# A nanobody against a virion protein from Gammaproteobacteria

Target sequence: MTLNSSQPRGLRNNNPGNLRGSDAFKWQGEMGRDNKDFVVFDTPENGLRALARILQTYRNRYGLNTIEGVLSRYAPPSENNTESYIKHAVRAMGLSRHTPLTGQDYPRLMAVIVAHENGQQPFSLAQLTEGYKRGFV

Starting nanobody, numbered sequentially along the chain: QVQLVETGGGLVQAGGSLRLSCATSGFISKIGFAGWYRQAPGKERELVASIFRSGSTLYADSVKGRFTISRDNAKNTISLEMNSLKPDDTAVYYCNIYLYGRTLEDNWGQGTQVTVSS

Co-folded model of the target and the binder:
Amino acid sequence: MTLNSSQPRGLRNNNPGNLRGSDAFKWQGEMGRDNKDFVVFDTPENGLRALARILQTYRNRYGLNTIEGVLSRYAPPSENNTESYIKHAVRAMGLSRHTPLTGQDYPRLMAVIVAHENGQQPFSLAQLTEGYKRGFV
Amino acid sequence: QVQLVETGGGLVQAGGSLRLSCATSGFISKIGFAGWYRQAPGKERELVASIFRSGSTLYADSVKGRFTISRDNAKNTISLEMNSLKPDDTAVYYCNIYLYGRTLEDNWGQGTQVTVSS
Repeated sequence: MTLNSSQPRGLRNNNPGNLRGSDAFKWQGEMGRDNKDFVVFDTPENGLRALARILQTYRNRYGLNTIEGVLSRYAPPSENNTESYIKHAVRAMGLSRHTPLTGQDYPRLMAVIVAHENGQQPFSLAQLTEGYKRGFV
Repeated sequence: QVQLVETGGGLVQAGGSLRLSCATSGFISKIGFAGWYRQAPGKERELVASIFRSGSTLYADSVKGRFTISRDNAKNTISLEMNSLKPDDTAVYYCNIYLYGRTLEDNWGQGTQVTVSS
């Protein structure tokens, strides 16, 4: 998938998760930040890796390994936004919001996040799976 | 940066009870998630209790039936009631409250020590 200027912000930035930077940390492939302080990555592969890394951190550091747990931390802070995100993922993945996620579930959850954040999901399952592998291990 | 202050720890005999409290500079009515974590010497920090915006709760198997997490939006606090304490519950306890989280920044308070003697 080739990104262009007519794409949503996250896709133009190669940052399909709309991730934020940190003064304490620089993402692999981070080129800078845009005028709204979202990270700009050099490649979409590094953007997908970074999204996967956030999810791995949620599981390993914060113990958040369910749709509800992940999206309660990931979604913008309002009840309607969080519930809309959770319902999207439950419907798309066919899982209960309480089911512990497995390795097979993470590329699909990444797809939901990309779709929810950008209004479209242009990545193949192979691309999402590669991002997952690089971000988790 | 959200400030987190844990209180309520101390020394207690096995079988006893403690109630931990978490004060935060963020508004807990706006959080999607709050959790209590603990770290025993030589072990990784682990999540023991969670409360979500919906009011749903989740507990680690090791504390189910003994610990209760709650929140009080009016007092802007998250609490952990710990009953039937065991020596294995000895740890530093931390709360973590997250309002918006698309970064790897790590923000923990100093925690509160819980020591359970036999």

All structures and binding effects described here are computer predictions, not measurements.

## CDR2 and its surroundings

Q: What does Phe52→Tyr do in the binder's CDR2?

A: It ranks lower than the starting design. Phe52 rests against target Glu68, Gly69 and Ser72, while the tyrosine variant has no reliably predicted binding position. The added hydroxyl may crowd this patch, though that is only an inference.

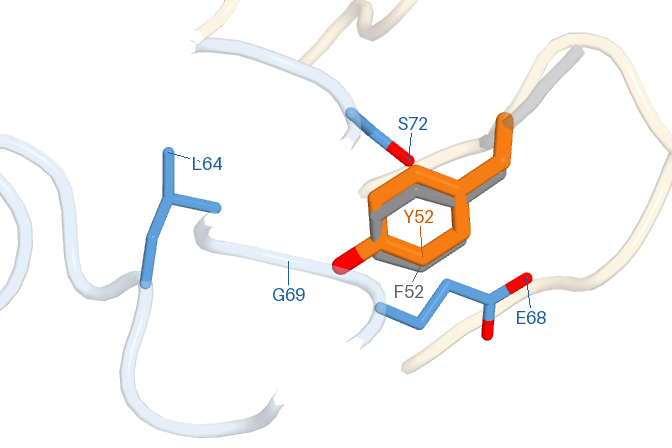
Phe52→Tyr laid onto the earlier pose near target Glu68, Gly69 and Ser72, with the old side chain gray, the new one orange and target residues blue. The close-ups each come from a single predicted structure, whose polar contacts are dashed; the description keeps to bonds found in a majority of the models.

Q: How do Phe52→Leu and Arg53→Lys in CDR2 fare with Tyr98→Gly in CDR3?

A: The trio outperforms the starting design in silico and becomes the running best. Leu52 keeps target Glu68 and Ser72 but leaves Gly69, and Lys53 keeps Glu79 but leaves Ser78. Gly98 hardly reaches target Arg73, which the tyrosine lay against. Smaller side chains may let the binder settle more comfortably, but no single substitution can be credited.

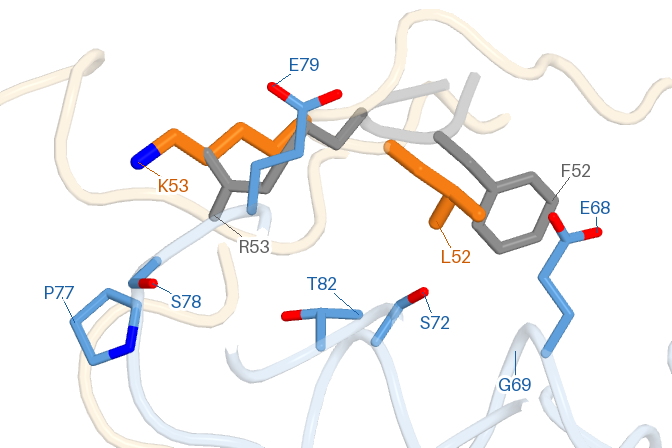
Phe52→Leu and Arg53→Lys beside target Glu68, Gly69, Ser72, Ser78 and Glu79.

## The middle of CDR3

Q: What happens with Thr103→Ser?

A: The ranking is about unchanged, and threonine stays. Thr103 hydrogen-bonds to the backbone of target Arg20 and Gly21. Ser103 instead bonds through its own backbone to target Tyr58, a link that binder Gly101 gives up. Neighboring contacts also rearrange, and the gains and losses seem to cancel.

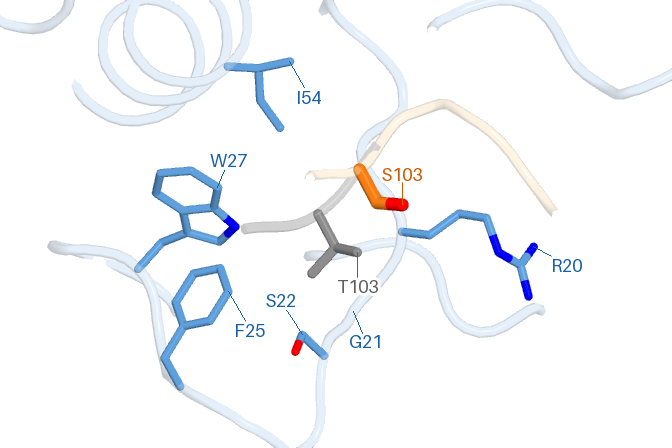
Thr103→Ser near target Arg20, Gly21 and Ser22.

Q: And Leu104→Tyr, one position along?

A: This ranks far lower than the running best. Leu104 nestles among target Phe25, Trp27, Arg53 and Thr57, with a backbone hydrogen bond to Arg61. With tyrosine, no dependable complex is predicted. A largely nonpolar pocket that suits leucine probably cannot take a longer, rigid ring with a polar tip.

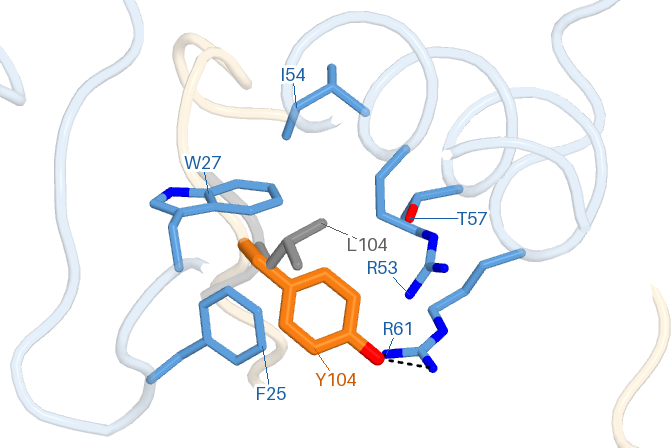
Leu104→Tyr among target Phe25, Trp27, Arg53, Ile54 and Thr57.

Q: What is the effect of Arg102→Met?

A: It is expected to hurt badly. Arg102 lies against target Leu19 and Tyr74, hydrogen-bonds to the backbones of Arg20 and Tyr74, and forms a salt bridge with Glu117. The methionine variant cannot be placed with confidence. Methionine is long and flexible too, so the missing charge and side-chain hydrogen bond donors are the likely problem.

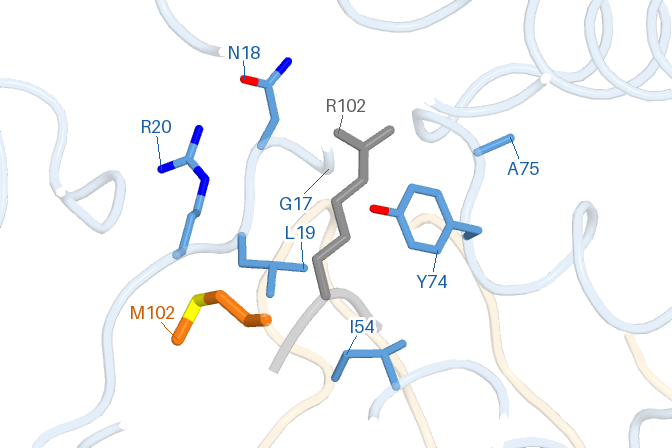
Arg102→Met near target Asn18, Leu19, Arg20 and Tyr74.

Q: How does Arg102→Gly compare with the running best?

A: It underperforms by a wide margin in silico. The salt bridge to target Glu117 disappears, and glycine only grazes Leu19, Ile54, Tyr58 and Tyr74. Binder Gly101 and Thr103 also lose hydrogen bonds, to target Tyr58 and Gly21 respectively. The arginine appears to hold the surrounding loop in place as well as making its own contacts.

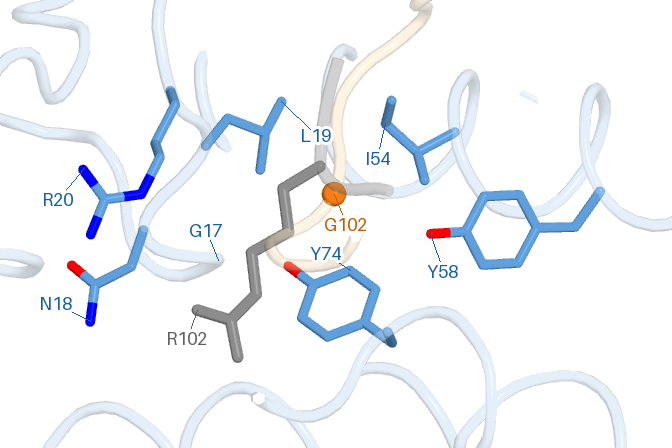
Arg102→Gly with target Leu19, Arg20, Ile54, Tyr58 and Tyr74.

## CDR3 and the neighboring loops

Q: What comes of combining Lys30→Arg in CDR1 with Gly98→His and Thr103→Ser in CDR3?

A: The combination ranks far lower. Lys30 sits against target Pro77, whereas Arg30 only skims Pro77 and Ser78. His98 gains packing and a hydrogen bond with target Arg73, and Ser103 again bonds to Tyr58. Since serine alone was neutral, suspicion falls on the other two substitutions or on the combination. New contacts do not guarantee a better prediction.

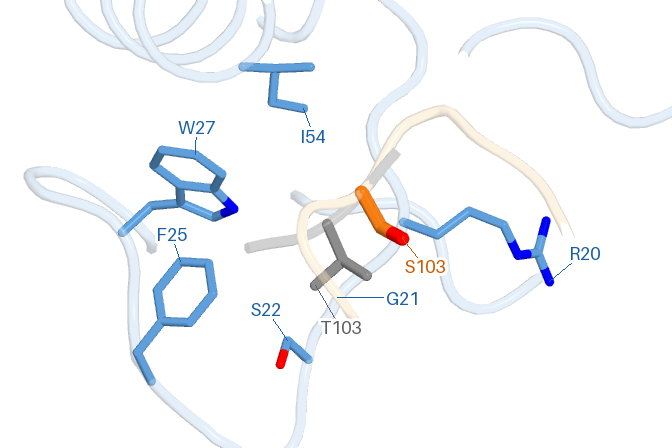
Thr103→Ser, one of this trial's substitutions, near target Arg20 and Gly21.

Q: How does Thr103→Glu fare on its own?

A: It is expected to hurt. Glu103 leans on target Arg20 without forming a salt bridge, and threonine's hydrogen bonds to the Arg20 and Gly21 backbone are gone. Serine lost those too without penalty, so the cost more likely comes from placing a negative charge here with no partner.

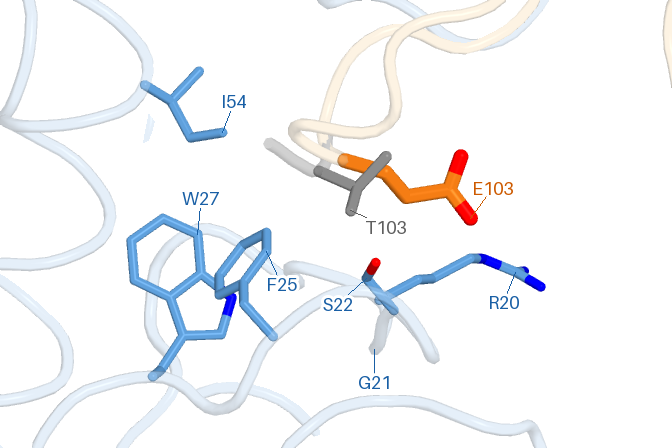
Thr103→Glu beside target Arg20, Gly21 and Ser22.

Q: What about Phe33→Tyr in CDR1 with Arg102→Trp and Asp106→Gln in CDR3?

A: Together they underperform heavily in silico, and the binder shifts on the target. Tyr33 keeps target Leu64 and adds Arg73. Trp102 loses the arginine's network, merely brushing target Arg20 and Arg73. Gln106 gives up aspartate's salt bridge to target Arg61 and hydrogen bond to Tyr62. Losing Arg102 could be enough, given the earlier trials, so the other two cannot be judged.

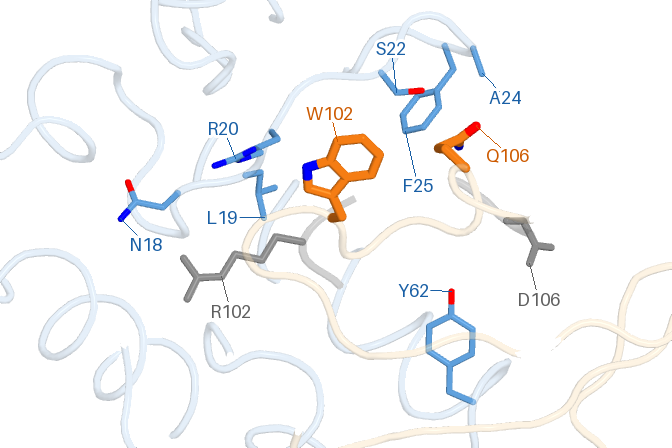
Arg102→Trp and Asp106→Gln near target Arg20, Ser22, Ala24 and Tyr62.

Q: Where does Ser56→Val in CDR2, together with Asn96→Ser and Leu104→Asn in CDR3, leave the design?

A: Far lower in the ranking. Ser56 scarcely meets target Glu68, and valine finds no lasting partner. Position 96 trades packing on target Tyr62 and a hydrogen bond to Arg73 for a bond to Arg61. Asn104 still touches target Phe25 and Trp27 and hydrogen-bonds to Thr57. A polar amide in this greasy pocket is a plausible cost, though the trial does not isolate it.

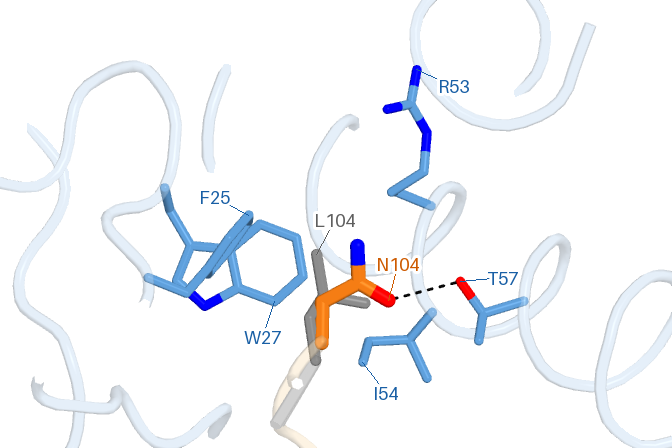
Leu104→Asn among target Phe25, Trp27 and Thr57.

Q: What follows from Asn96→Leu, Thr103→Gly and Leu104→Val, all in CDR3?

A: This set is expected to hurt greatly. Leu96 stays on target Tyr62 but loses the hydrogen bond to Arg73, and Gly103 loses threonine's bonds to Arg20 and Gly21. Val104 touches target Phe25, Ile54 and Thr57 but no longer Trp27 or Arg53. An underfilled pocket and a floppier loop may both contribute.

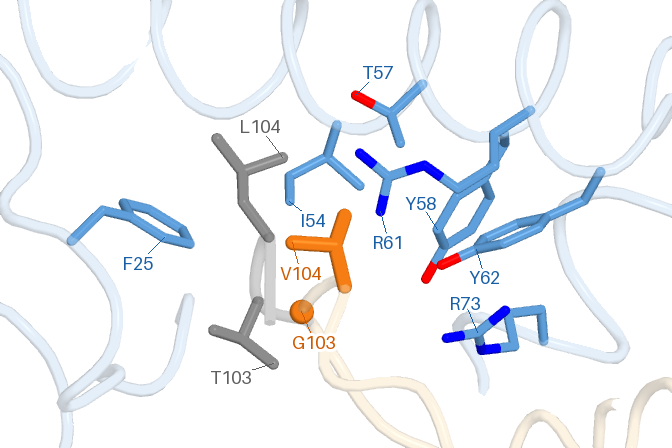
Leu104→Val and Thr103→Gly with target Phe25, Ile54, Thr57, Tyr58 and Arg73.

## CDR3 near target Arg20

Q: What does Tyr100→Arg do?

A: It ranks higher and is carried forward as the running best. Tyr100 has no persistent target contact at this stage, whereas Arg100 lies against target Arg20. Like charges usually repel, but arginines can stack, and the acidic target residues Asp37 and Glu79 nearby may offset the charge. Binder Lys30 also gains packing and a backbone hydrogen bond with target Ser78, so part of the benefit could be indirect.

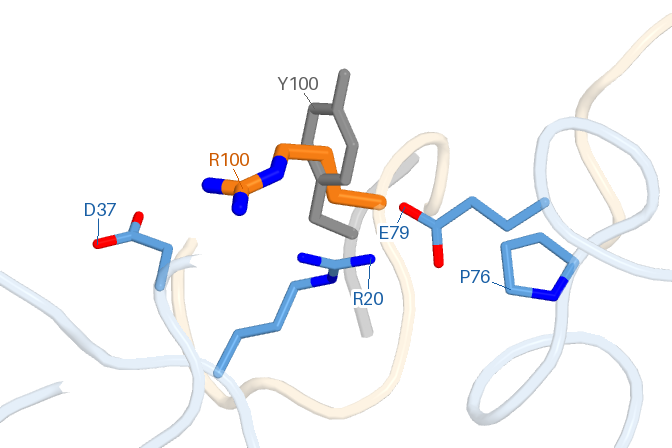
Tyr100→Arg near target Arg20, Asp37, Pro76 and Glu79.

Q: With that arginine in place, how does Thr103→Ile perform?

A: It ranks about level, so threonine is kept. In the running best, Thr103 now bonds through its backbone to target Tyr58, while Ile103 rests on Arg20. Binder Glu105 gains a backbone bond to target Tyr62, and Asp106 loses its links to Arg61, Tyr62 and Arg73. With serine and isoleucine both tolerated, position 103 seems to need neither a hydroxyl nor one exact shape.

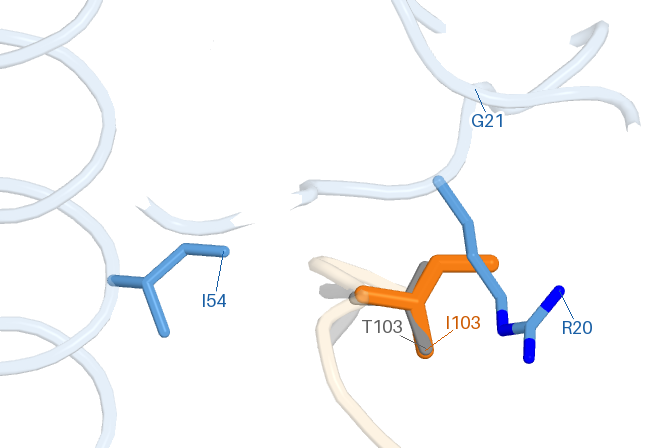
Thr103→Ile beside target Arg20, Gly21 and Ile54.

Q: What is predicted for Arg102→Asp?

A: It underperforms severely in silico. Arg102 by now forms salt bridges with target Glu79 and Glu117, hydrogen-bonds to Asn80 and the backbones of Arg20 and Tyr74, and packs against Asn18 and Tyr74. The aspartate variant yields no trustworthy placement. A short acid probably cannot span this site and would be repelled by the glutamates.

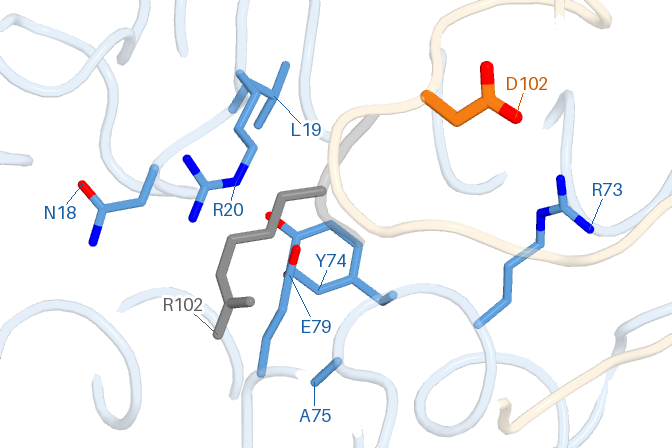
Arg102→Asp laid onto the earlier pose near target Asn18, Arg20, Tyr74 and Glu79.

## CDR1

Q: How does the design respond to Phe33→Gly?

A: It ranks much the same, and phenylalanine remains. Phe33 lies on target Tyr62 and Leu64, while glycine keeps no regular contact. The ring apparently adds little overall, although the contacts do not show why.

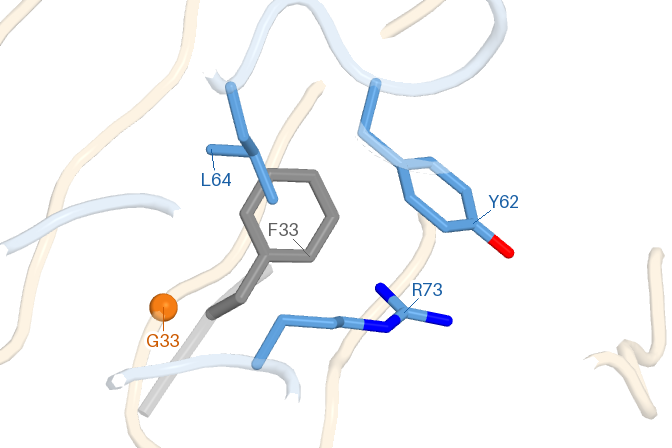
Phe33→Gly near target Tyr62, Leu64 and Arg73.

Q: What does Gly32→Asn do next door?

A: It is expected to help and becomes the running best. Gly32 only grazes target Ser72, Pro76 and Pro77, whereas Asn32 packs against Pro76. Binder Tyr37 gains a hydrogen bond to the backbone of target Arg61, and binder Glu105 bonds through its backbone to Arg73. Binder Lys30 lets go of Ser78, and Phe33 of Leu64. Filling a small gap may explain the gain, as may this wider resettling.

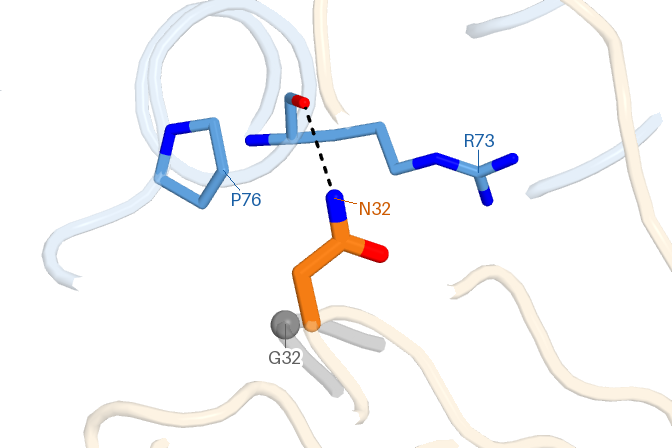
Gly32→Asn near target Arg73 and Pro76, with the old binder laid onto the new pose.

## The whole interface

The best design overall carries Gly32→Asn, Phe52→Leu, Arg53→Lys, Tyr98→Gly and Tyr100→Arg. It ranks far higher than the starting design, and its interface is predicted with confidence.

Final sequence: QVQLVETGGGLVQAGGSLRLSCATSGFISKINFAGWYRQAPGKERELVASILKSGSTLYADSVKGRFTISRDNAKNTISLEMNSLKPDDTAVYYCNIGLRGRTLEDNWGQGTQVTVSS

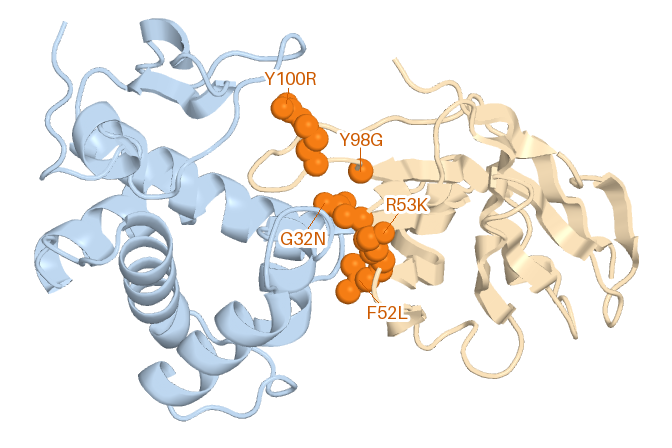
The final complex, with the target pale blue, the binder pale orange and the side chains that differ from the start as orange spheres.

The predictions favor a binder anchored by two CDR3 side chains. Position 102 needs arginine's reach, charge and hydrogen bonds to engage target Glu79, Glu117 and Asn80. Position 104 suits leucine, a medium-sized nonpolar residue, among target Phe25, Trp27, Ile54, Thr57 and Tyr58. Every design that replaces either ranks far lower, though some carry other substitutions too.

Around these anchors, the predictions favor arginine at binder position 100, which in the final complex lies on target Arg20 and forms a salt bridge with Asp37, and asparagine at 32 against target Pro76. Binder Asp106 pairs with target Arg61 and Tyr62, but it is never tested alone. The smaller Leu52, Lys53 and Gly98 are supported only as a group. Binder position 33 tolerates losing its ring, and 103 accepts serine or isoleucine.

The changes predicted to be worth avoiding in the binder are neutral or acidic residues at 102, glutamate at 103, and tyrosine at 52 or 104.